Side-chain replacements in a minibinder against a CRISPR-associated protein

The surface covered by the binder in this study lay on a CRISPR-associated protein from Desulfobacteraceae and was assembled from helices, strands and loops. The helical part presented mostly aromatic and aliphatic side chains, while the strands and loops mixed aromatic rings with polar and charged groups.

The target had this sequence: MKKLYLMFNHTLQPEQKAWADDHFGPCRVIEMPDHLKASWGQIPSDCETLFSRLAPFRDWLDQYGKANDLVLIQGDFGATYLMVAHAVEKGLVPVYATTERKALETRMPDGTVKMEHQFRFCRFRKYGE

The starting design was a minibinder of 87 residues: NEQEREEMLEYLQLPENQEEYKQSGLVFQFRKAGASKKEIMKVLGISEKQLKKYIKYAKYLGNEDLDDPEFQEAFNKFIKYKLEQQQ

In silico complex, binder last:
């Protein structure tokens, strides 16, 4: 059974899991330990460099990841790039969840229409393709 | 300073400056990831003069919306470029 490692700044939704199972074959989802999940969501915006700060994330993938396992990597763009590069080096398959901008109309009490934008999941795509 | 930051953000958030805002955000993220100036110019298709401008604007920006498909597509293009160079 192929593994899907989550380095993901959102909760994996049932629709996303179903898509992965249907298109990649049945996947076992592997989440990061809580301390790594917290750190992934709090990458400092004011730090000059990130590489050394990402060592725990590289170590986690190195310890558990096997060739051809999937890893969903989304978060801070800088951290994401560095982890995608590492995943490729280790023979993992880094992917991201594509979205489309969805306009939602809300009828206001005064009769006007307000437009809101949401990002709706489309598919997983391999980085670099 | 904070006043200077607020003025720059107001400028970049004007509808006519949306491309500058987007490009400046991309430059911020790519520099944070360690991309060289030359790499950024090639991936984004911008001149050195434009890059210097976007670097200046980028110091006033915070984190961008990481779910925005336009940022994701630009980022994936950068990833593809980097992976091809490492072959």
């Amino acid at each position: 059974m192929k593994k899907l490692y989550l380095m993901f700044n959102h909760t994996l939704q049932p629709e996303q899991k179903a898509w992965a199972d249907d298109h990649f074959g049945p996947c076992r989802v592997i989440e990061m330990p809580d301390h790594l999940k917290a750190s992934w969501g709090q990458i400092p915006s004011d730090c000059e460099t990130l590489f050394s700060r990402l060592a725990p994330f590289r170590d986690w993938l190195d310890q558990y990841g096997k060739a051809n396992d999937l890893v969903l990597i989304q978060g801070d763009f800088g951290a994401t790039y560095l982890m995608v590069a590492h995943a490729v080096e280790k023979g993992l398959v880094p992917v991201y969840a594509t979205t489309e901008r969805k306009a939602l109309e809300t009828r206001m009490p005064d009769g006007t229409v307000k437009m809101e934008h949401q990002f709706r999941f489309c598919r997983f795509r391999k980085y670099g393709e | 300073n904070e006043q200077e930051r607020e003025e720059m953000l107001e400028y970049l958030q004007l509808p006519e400056n949306q491309e500058e805002y987007k490009q400046s955000g991309l430059v911020f993220q790519f520099r944070k990831a360690g991309a060289s100036k030359k790499e950024i110019m090639k991936v984004l298709g911008i001149s050195e003069k434009q890059l210097k401008k976007y670097i200046k604007y980028a110091k006033y920006l915070g984190n961008e919306d990481l779910d925005d498909p336009e940022f994701q597509e630009a980022f994936n293009k950068f990833i593809k470029y980097k992976l091809e160079q490492q072959q």

Binding was never measured, and all structures and outcomes described here were computed predictions. A script chose each replacement and applied it to the parent, meaning the best design up to that point. A mutant took over as parent only if it improved on it.

The first mutant, D67E, lengthened an acidic side chain in a binder loop by one methylene group. The starting design could not be placed reliably on the target, so Asp67 had no known partners. Mutant and parent were predicted to bind about equally. The mutant's placement was also uncertain, and the replacement was not kept.

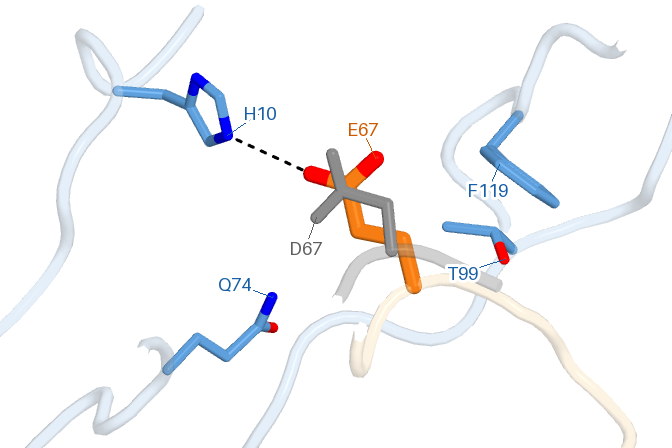
The D67E replacement, with the old side chain in gray, the new one in orange, and target residues His10, Gln74, Thr99 and Phe119 in blue. Dashes in these pictures mark polar contacts in a single prediction; a bond that most other predictions lack is treated as absent in the text.

I79N put a polar amide in place of the hydrophobic Ile79 of binder helix 5, whose contacts were likewise undefined. Against the parent, the computed outcome was negative for binding. No contacts were available to explain this, although asparagine offers less nonpolar surface and suits a helix poorly, and either may have mattered.

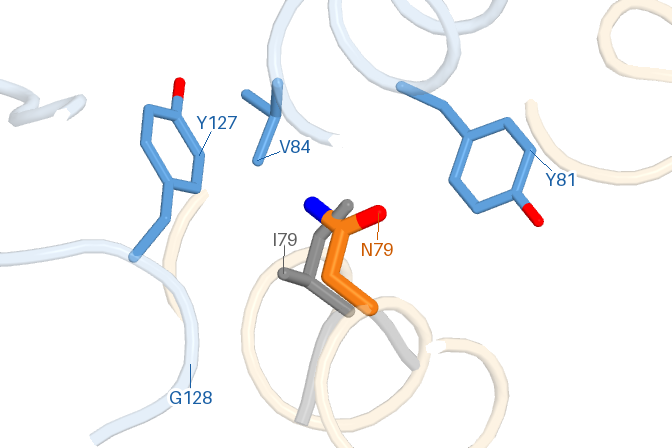
I79N with target residues Tyr81, Val84, Tyr127 and Gly128.

K82R, in the same helix, exchanged the amine of Lys82, which had no assigned partner, for a guanidinium group. For this binder the replacement was predicted to be roughly neutral. It preserved the positive charge and left the binding mode unresolved.

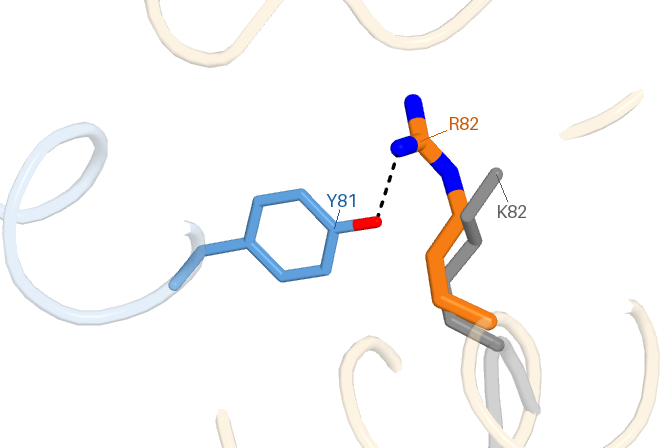
K82R with target residue Tyr81.

F28Y added a hydroxyl to Phe28 of binder helix 2, a ring with no established target contact. It yielded a binder expected to grip the target about as firmly as the parent. No dependable contacts emerged for the tyrosine.

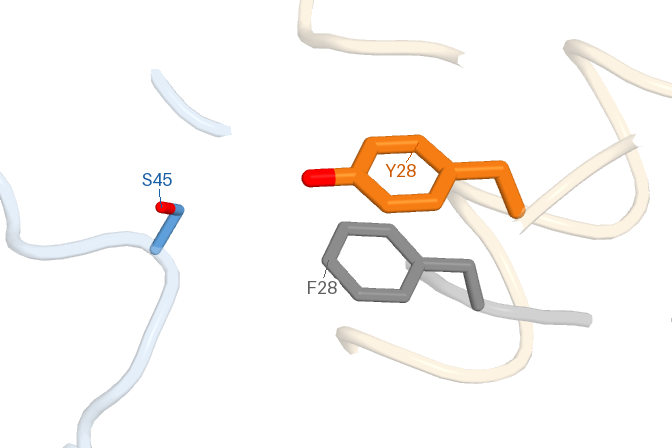
F28Y with target residue Ser45.

L83A trimmed Leu83, late in binder helix 5 and without known partners, to a methyl side chain. As a variant of the parent, it was predicted to be a weaker binder. Lost hydrophobic packing was a possible cause, but the modelled complex was too uncertain to show it.

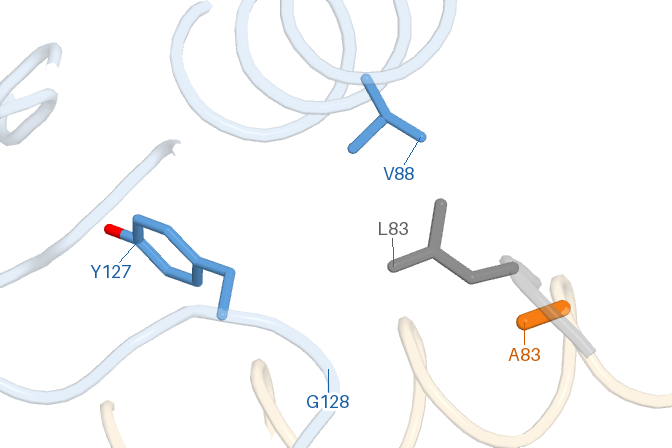
L83A with target residues Val88, Tyr127 and Gly128.

D67P returned to the binder's Asp67, still unplaced, removing its charge and restricting the loop backbone. Set against the parent, the mutant was modelled as binding much the same. Any stiffening of the loop was not enough to define a complex.

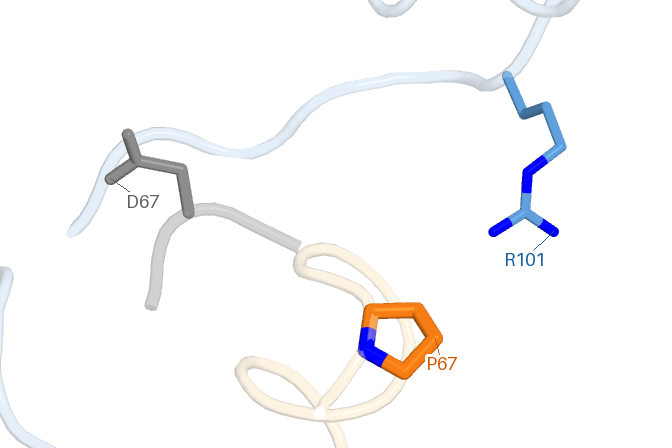
D67P with target residue Arg101, the old binder superimposed on the new pose.

F71M substituted a flexible thioether for the ring of Phe71 in binder helix 5, whose target neighbours were unknown. The computed effect on binding was essentially flat. The methionine could not be located with confidence either.

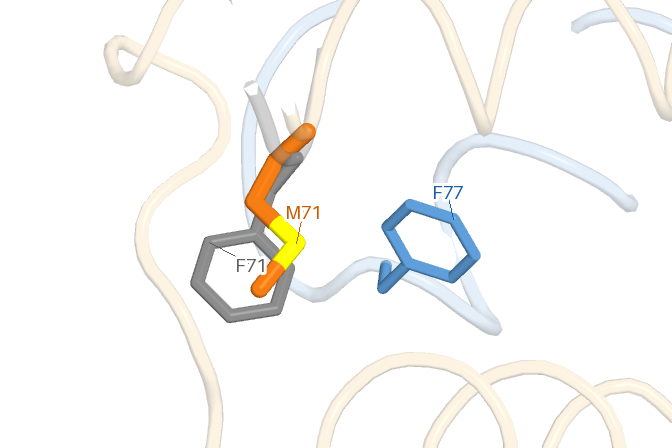
F71M with target residue Phe77.

D65G removed the side chain of Asp65, a binder loop residue with no identified contact. In the prediction this neither helped nor hindered binding appreciably. The added backbone freedom brought no clear docking geometry.

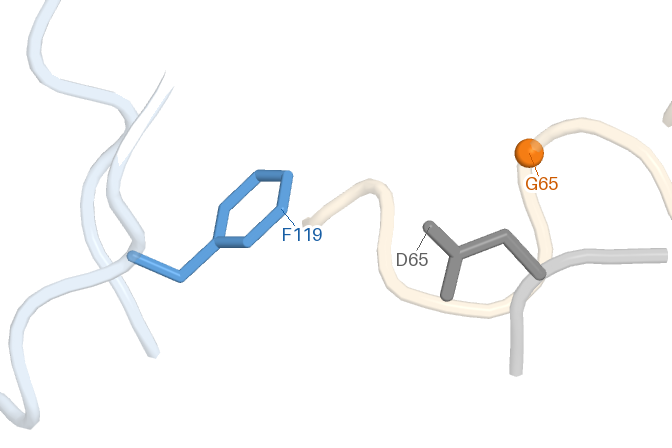
D65G with target residue Phe119.

K32H replaced Lys32 of binder helix 2, for which no partner could be named, with a shorter and largely uncharged imidazole. The resulting binder was expected to hold the target about as well as the parent did. Its position on the target remained in doubt.

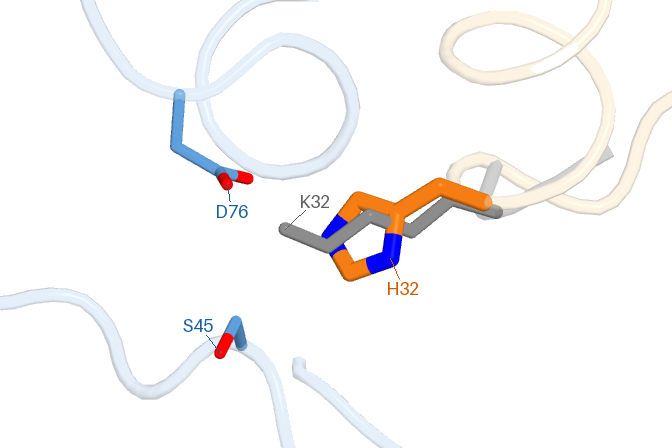
K32H with target residues Ser45 and Asp76, the old binder superimposed on the new pose.

D68E extended the binder's loop residue Asp68, whose contacts were undetermined, while retaining its charge. The mutant was predicted to be about as effective a binder as its parent. The longer reach produced no interaction that could be trusted.

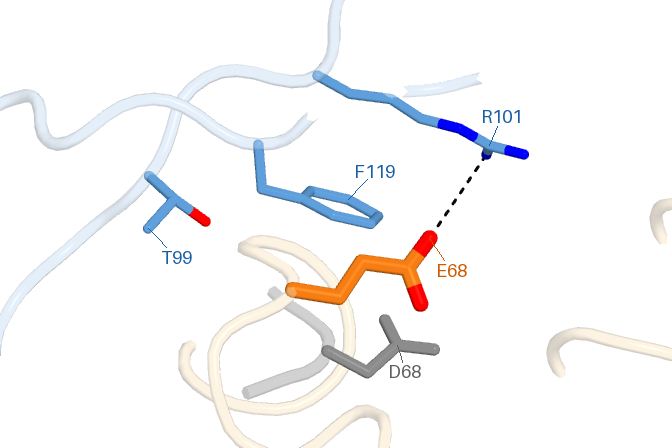
D68E with target residues Thr99, Arg101 and Phe119.

Q29E turned the amide of Gln29, unassigned to any partner in binder helix 2, into a carboxylate of similar size. Compared with the parent, predicted binding was little changed. The complex stayed ill defined, and the starting design remained the parent.

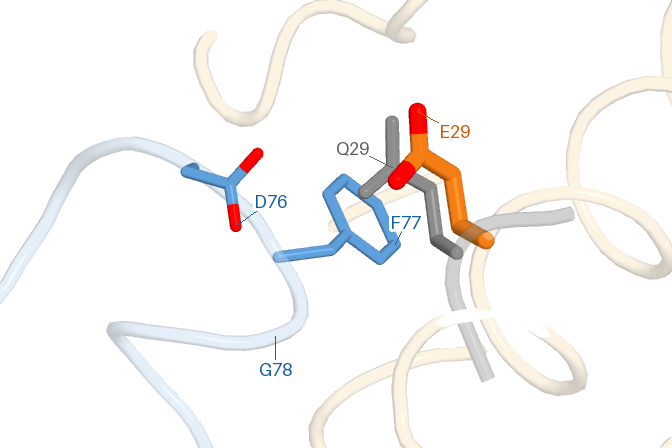
Q29E with target residues Asp76, Phe77 and Gly78.

F75L exchanged Phe75 of binder helix 5, which had no established contacts, for a smaller aliphatic side chain. The computed outcome was strongly positive for binding, and this mutant became the parent. The binder now adopted a well-defined position, with Leu75 resting against the target's Phe77, Thr80 and Tyr127. Leucine probably fitted among these residues where the larger, rigid ring could not, while keeping the contact hydrophobic.

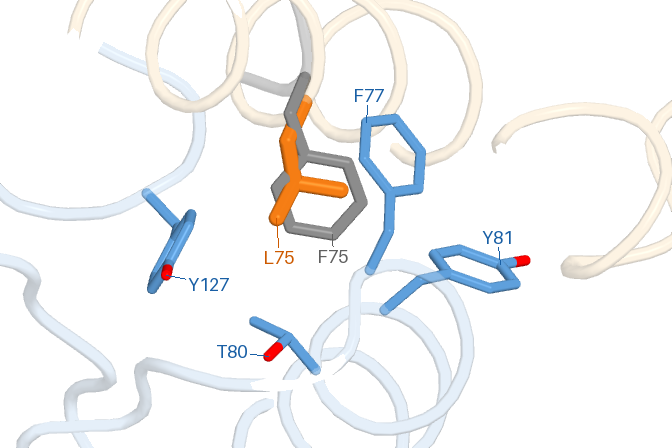
F75L with target residues Phe77, Thr80, Tyr81 and Tyr127.

Q72K was made on the F75L parent, about a turn earlier in helix 5, where Gln72 lay against the target's Tyr96 and formed a hydrogen bond with its Tyr127. For this binder the replacement was predicted to help binding greatly, and F75L+Q72K became the parent. Lys72 stayed against Tyr96 but formed its hydrogen bond with the backbone of target Ala97. Elsewhere, binder Ala33 came into contact with target Phe77, and binder Leu75 parted from Tyr127. The long lysine may have reached a backbone carbonyl on the strand and allowed the binder to settle more favourably.

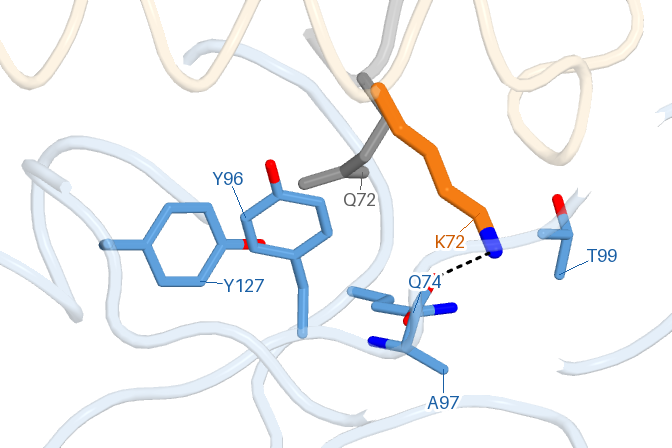
Q72K with target residues Gln74, Tyr96, Ala97, Thr99 and Tyr127.

D67E was then applied to this parent, in which binder Asp67 was hydrogen bonded to target His10 and nestled against both His10 and Phe119. It yielded a binder expected to grip the target far less firmly, and was discarded. Glu67 retained the hydrogen bond and the contact with Phe119, but its packing against His10 was lost, and binder Asp68 drew away from Phe119. The extra methylene apparently disturbed a closely fitted loop. The earlier neutrality of D67E and D67P may simply have reflected a parent with no settled interface to disturb.

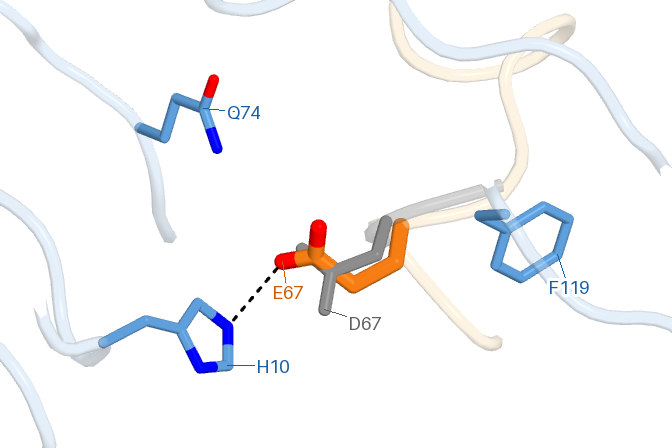
D67E with target residues His10, Gln74 and Phe119.

I79V shortened the binder's Ile79 by one carbon, at a site where it touched the target's Tyr81, Val84 and Tyr127. As a variant of the parent, it was predicted to be a much weaker binder. Val79 still reached Val84 and Tyr127 but not Tyr81. Binder Leu75 picked up contacts with Tyr81 and Tyr127, while binder Leu26, Ala33 and Leu66 all separated from target Phe77. This suggested that the binder had shifted to fill the gap at the expense of packing elsewhere. A need for hydrophobic bulk here would also fit the earlier result with asparagine.

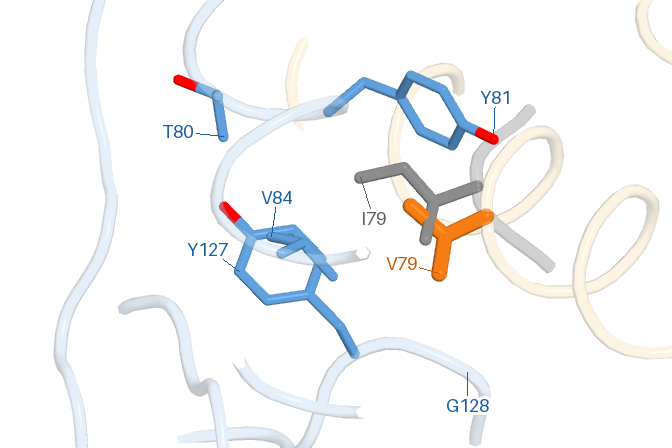
I79V with target residues Thr80, Tyr81, Val84, Tyr127 and Gly128.

K32L removed the charge of binder Lys32, which lay along target Ser45 and formed a salt bridge with target Asp76. Set against the parent, the mutant was modelled as binding far more weakly. Leu32 maintained the contact with Ser45 but could not pair with Asp76, so the missing salt bridge was the likely cause. Histidine had been tolerated here, but in a parent where that pairing had not been established.

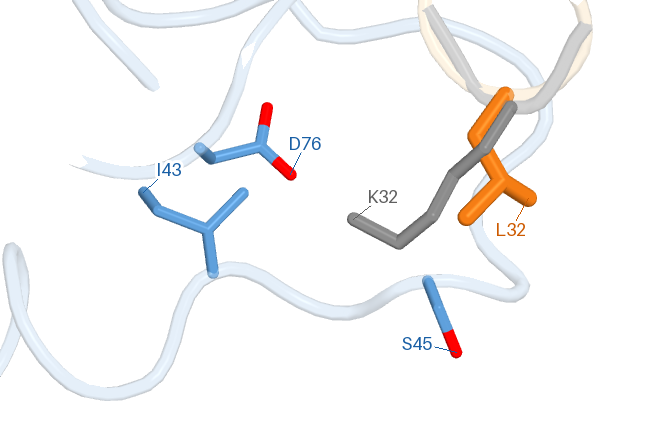
K32L with target residues Ile43, Ser45 and Asp76.

D68L put a nonpolar side chain of similar shape in place of binder Asp68, which formed a salt bridge with the target's Arg101 and leaned on its Phe119. The computed outcome was strongly negative for binding. Leu68 kept only the contact with Phe119, while binder Asp67 lost touch with that ring and binder Pro69 with target Thr99. Binder Glu70 took over the pairing with Arg101, and the like charge of binder Lys22 no longer lay near that arginine, yet these changes did not compensate. The salt bridge from position 68 may therefore have helped to hold the loop in place, a role that the unplaced D68E mutant could not test.

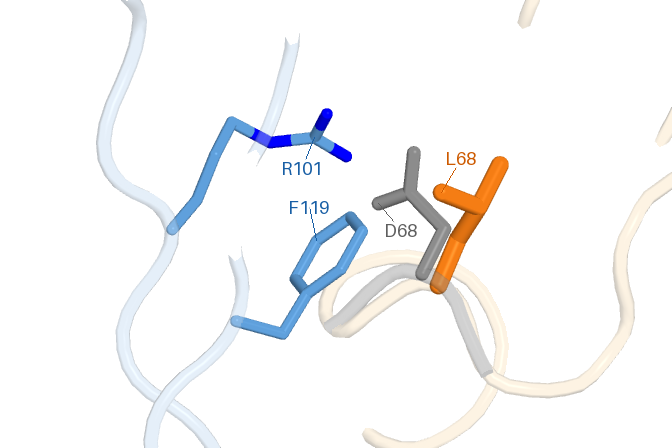
D68L with target residues Arg101 and Phe119.

F78N introduced a small polar amide at Phe78 of binder helix 5, whose ring lay against target Tyr81. For this binder the replacement was predicted to hinder binding severely. The mutant could no longer be positioned reliably, so no new contacts could be described. Loss of the aromatic packing, perhaps with some destabilisation of the helix, was a plausible reason.

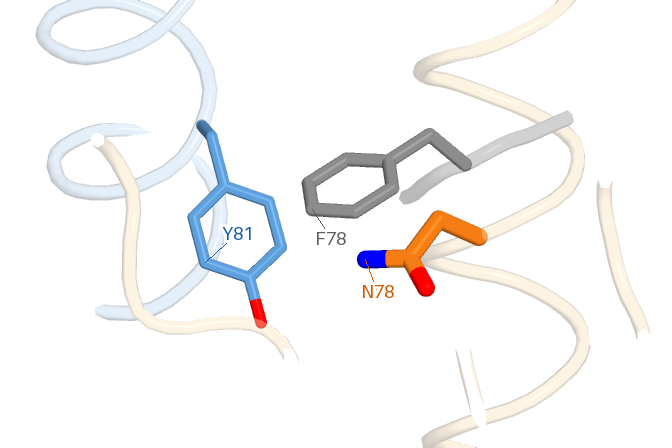
F78N with target residue Tyr81.

The best design overall was F75L+Q72K, which had a confidently modelled interface and was predicted to bind far better than the starting design.

Its sequence was: NEQEREEMLEYLQLPENQEEYKQSGLVFQFRKAGASKKEIMKVLGISEKQLKKYIKYAKYLGNEDLDDPEFKEALNKFIKYKLEQQQ

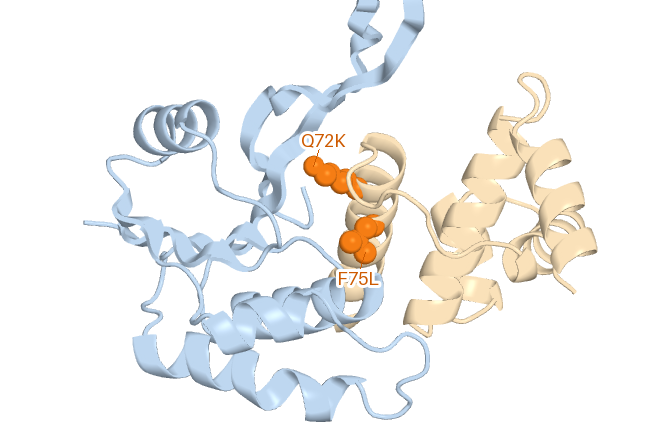
The whole final complex, with the target in pale blue, the binder in pale orange, and the side chains introduced by F75L+Q72K as orange spheres.

Taken together, the predictions favoured a binder that covered the target's Phe77, Thr80, Tyr81, Val84 and Tyr127 with hydrophobic side chains of closely matched size. In binder helix 5 this meant leucine rather than phenylalanine at position 75, phenylalanine at 78 and isoleucine at 79. Binder Leu26, Gln29, Phe30, Ala33, Leu66 and Phe71 also gathered around target Phe77, although none was tested within a defined interface.

Around this patch, the predictions favoured polar groups of suitable reach and charge: binder Lys72 for the backbone of target Ala97, binder Lys32 for target Asp76, and binder Asp67 and Asp68 for target His10 and Arg101, respectively. Binder Glu73 and Asn76, never varied, added hydrogen bonds to target Tyr96. The replacements to avoid, on this computed evidence, were a smaller or polar residue at 79, a small polar residue at 78, a longer acid at 67, and a hydrophobic residue in place of the charge at 32 or 68.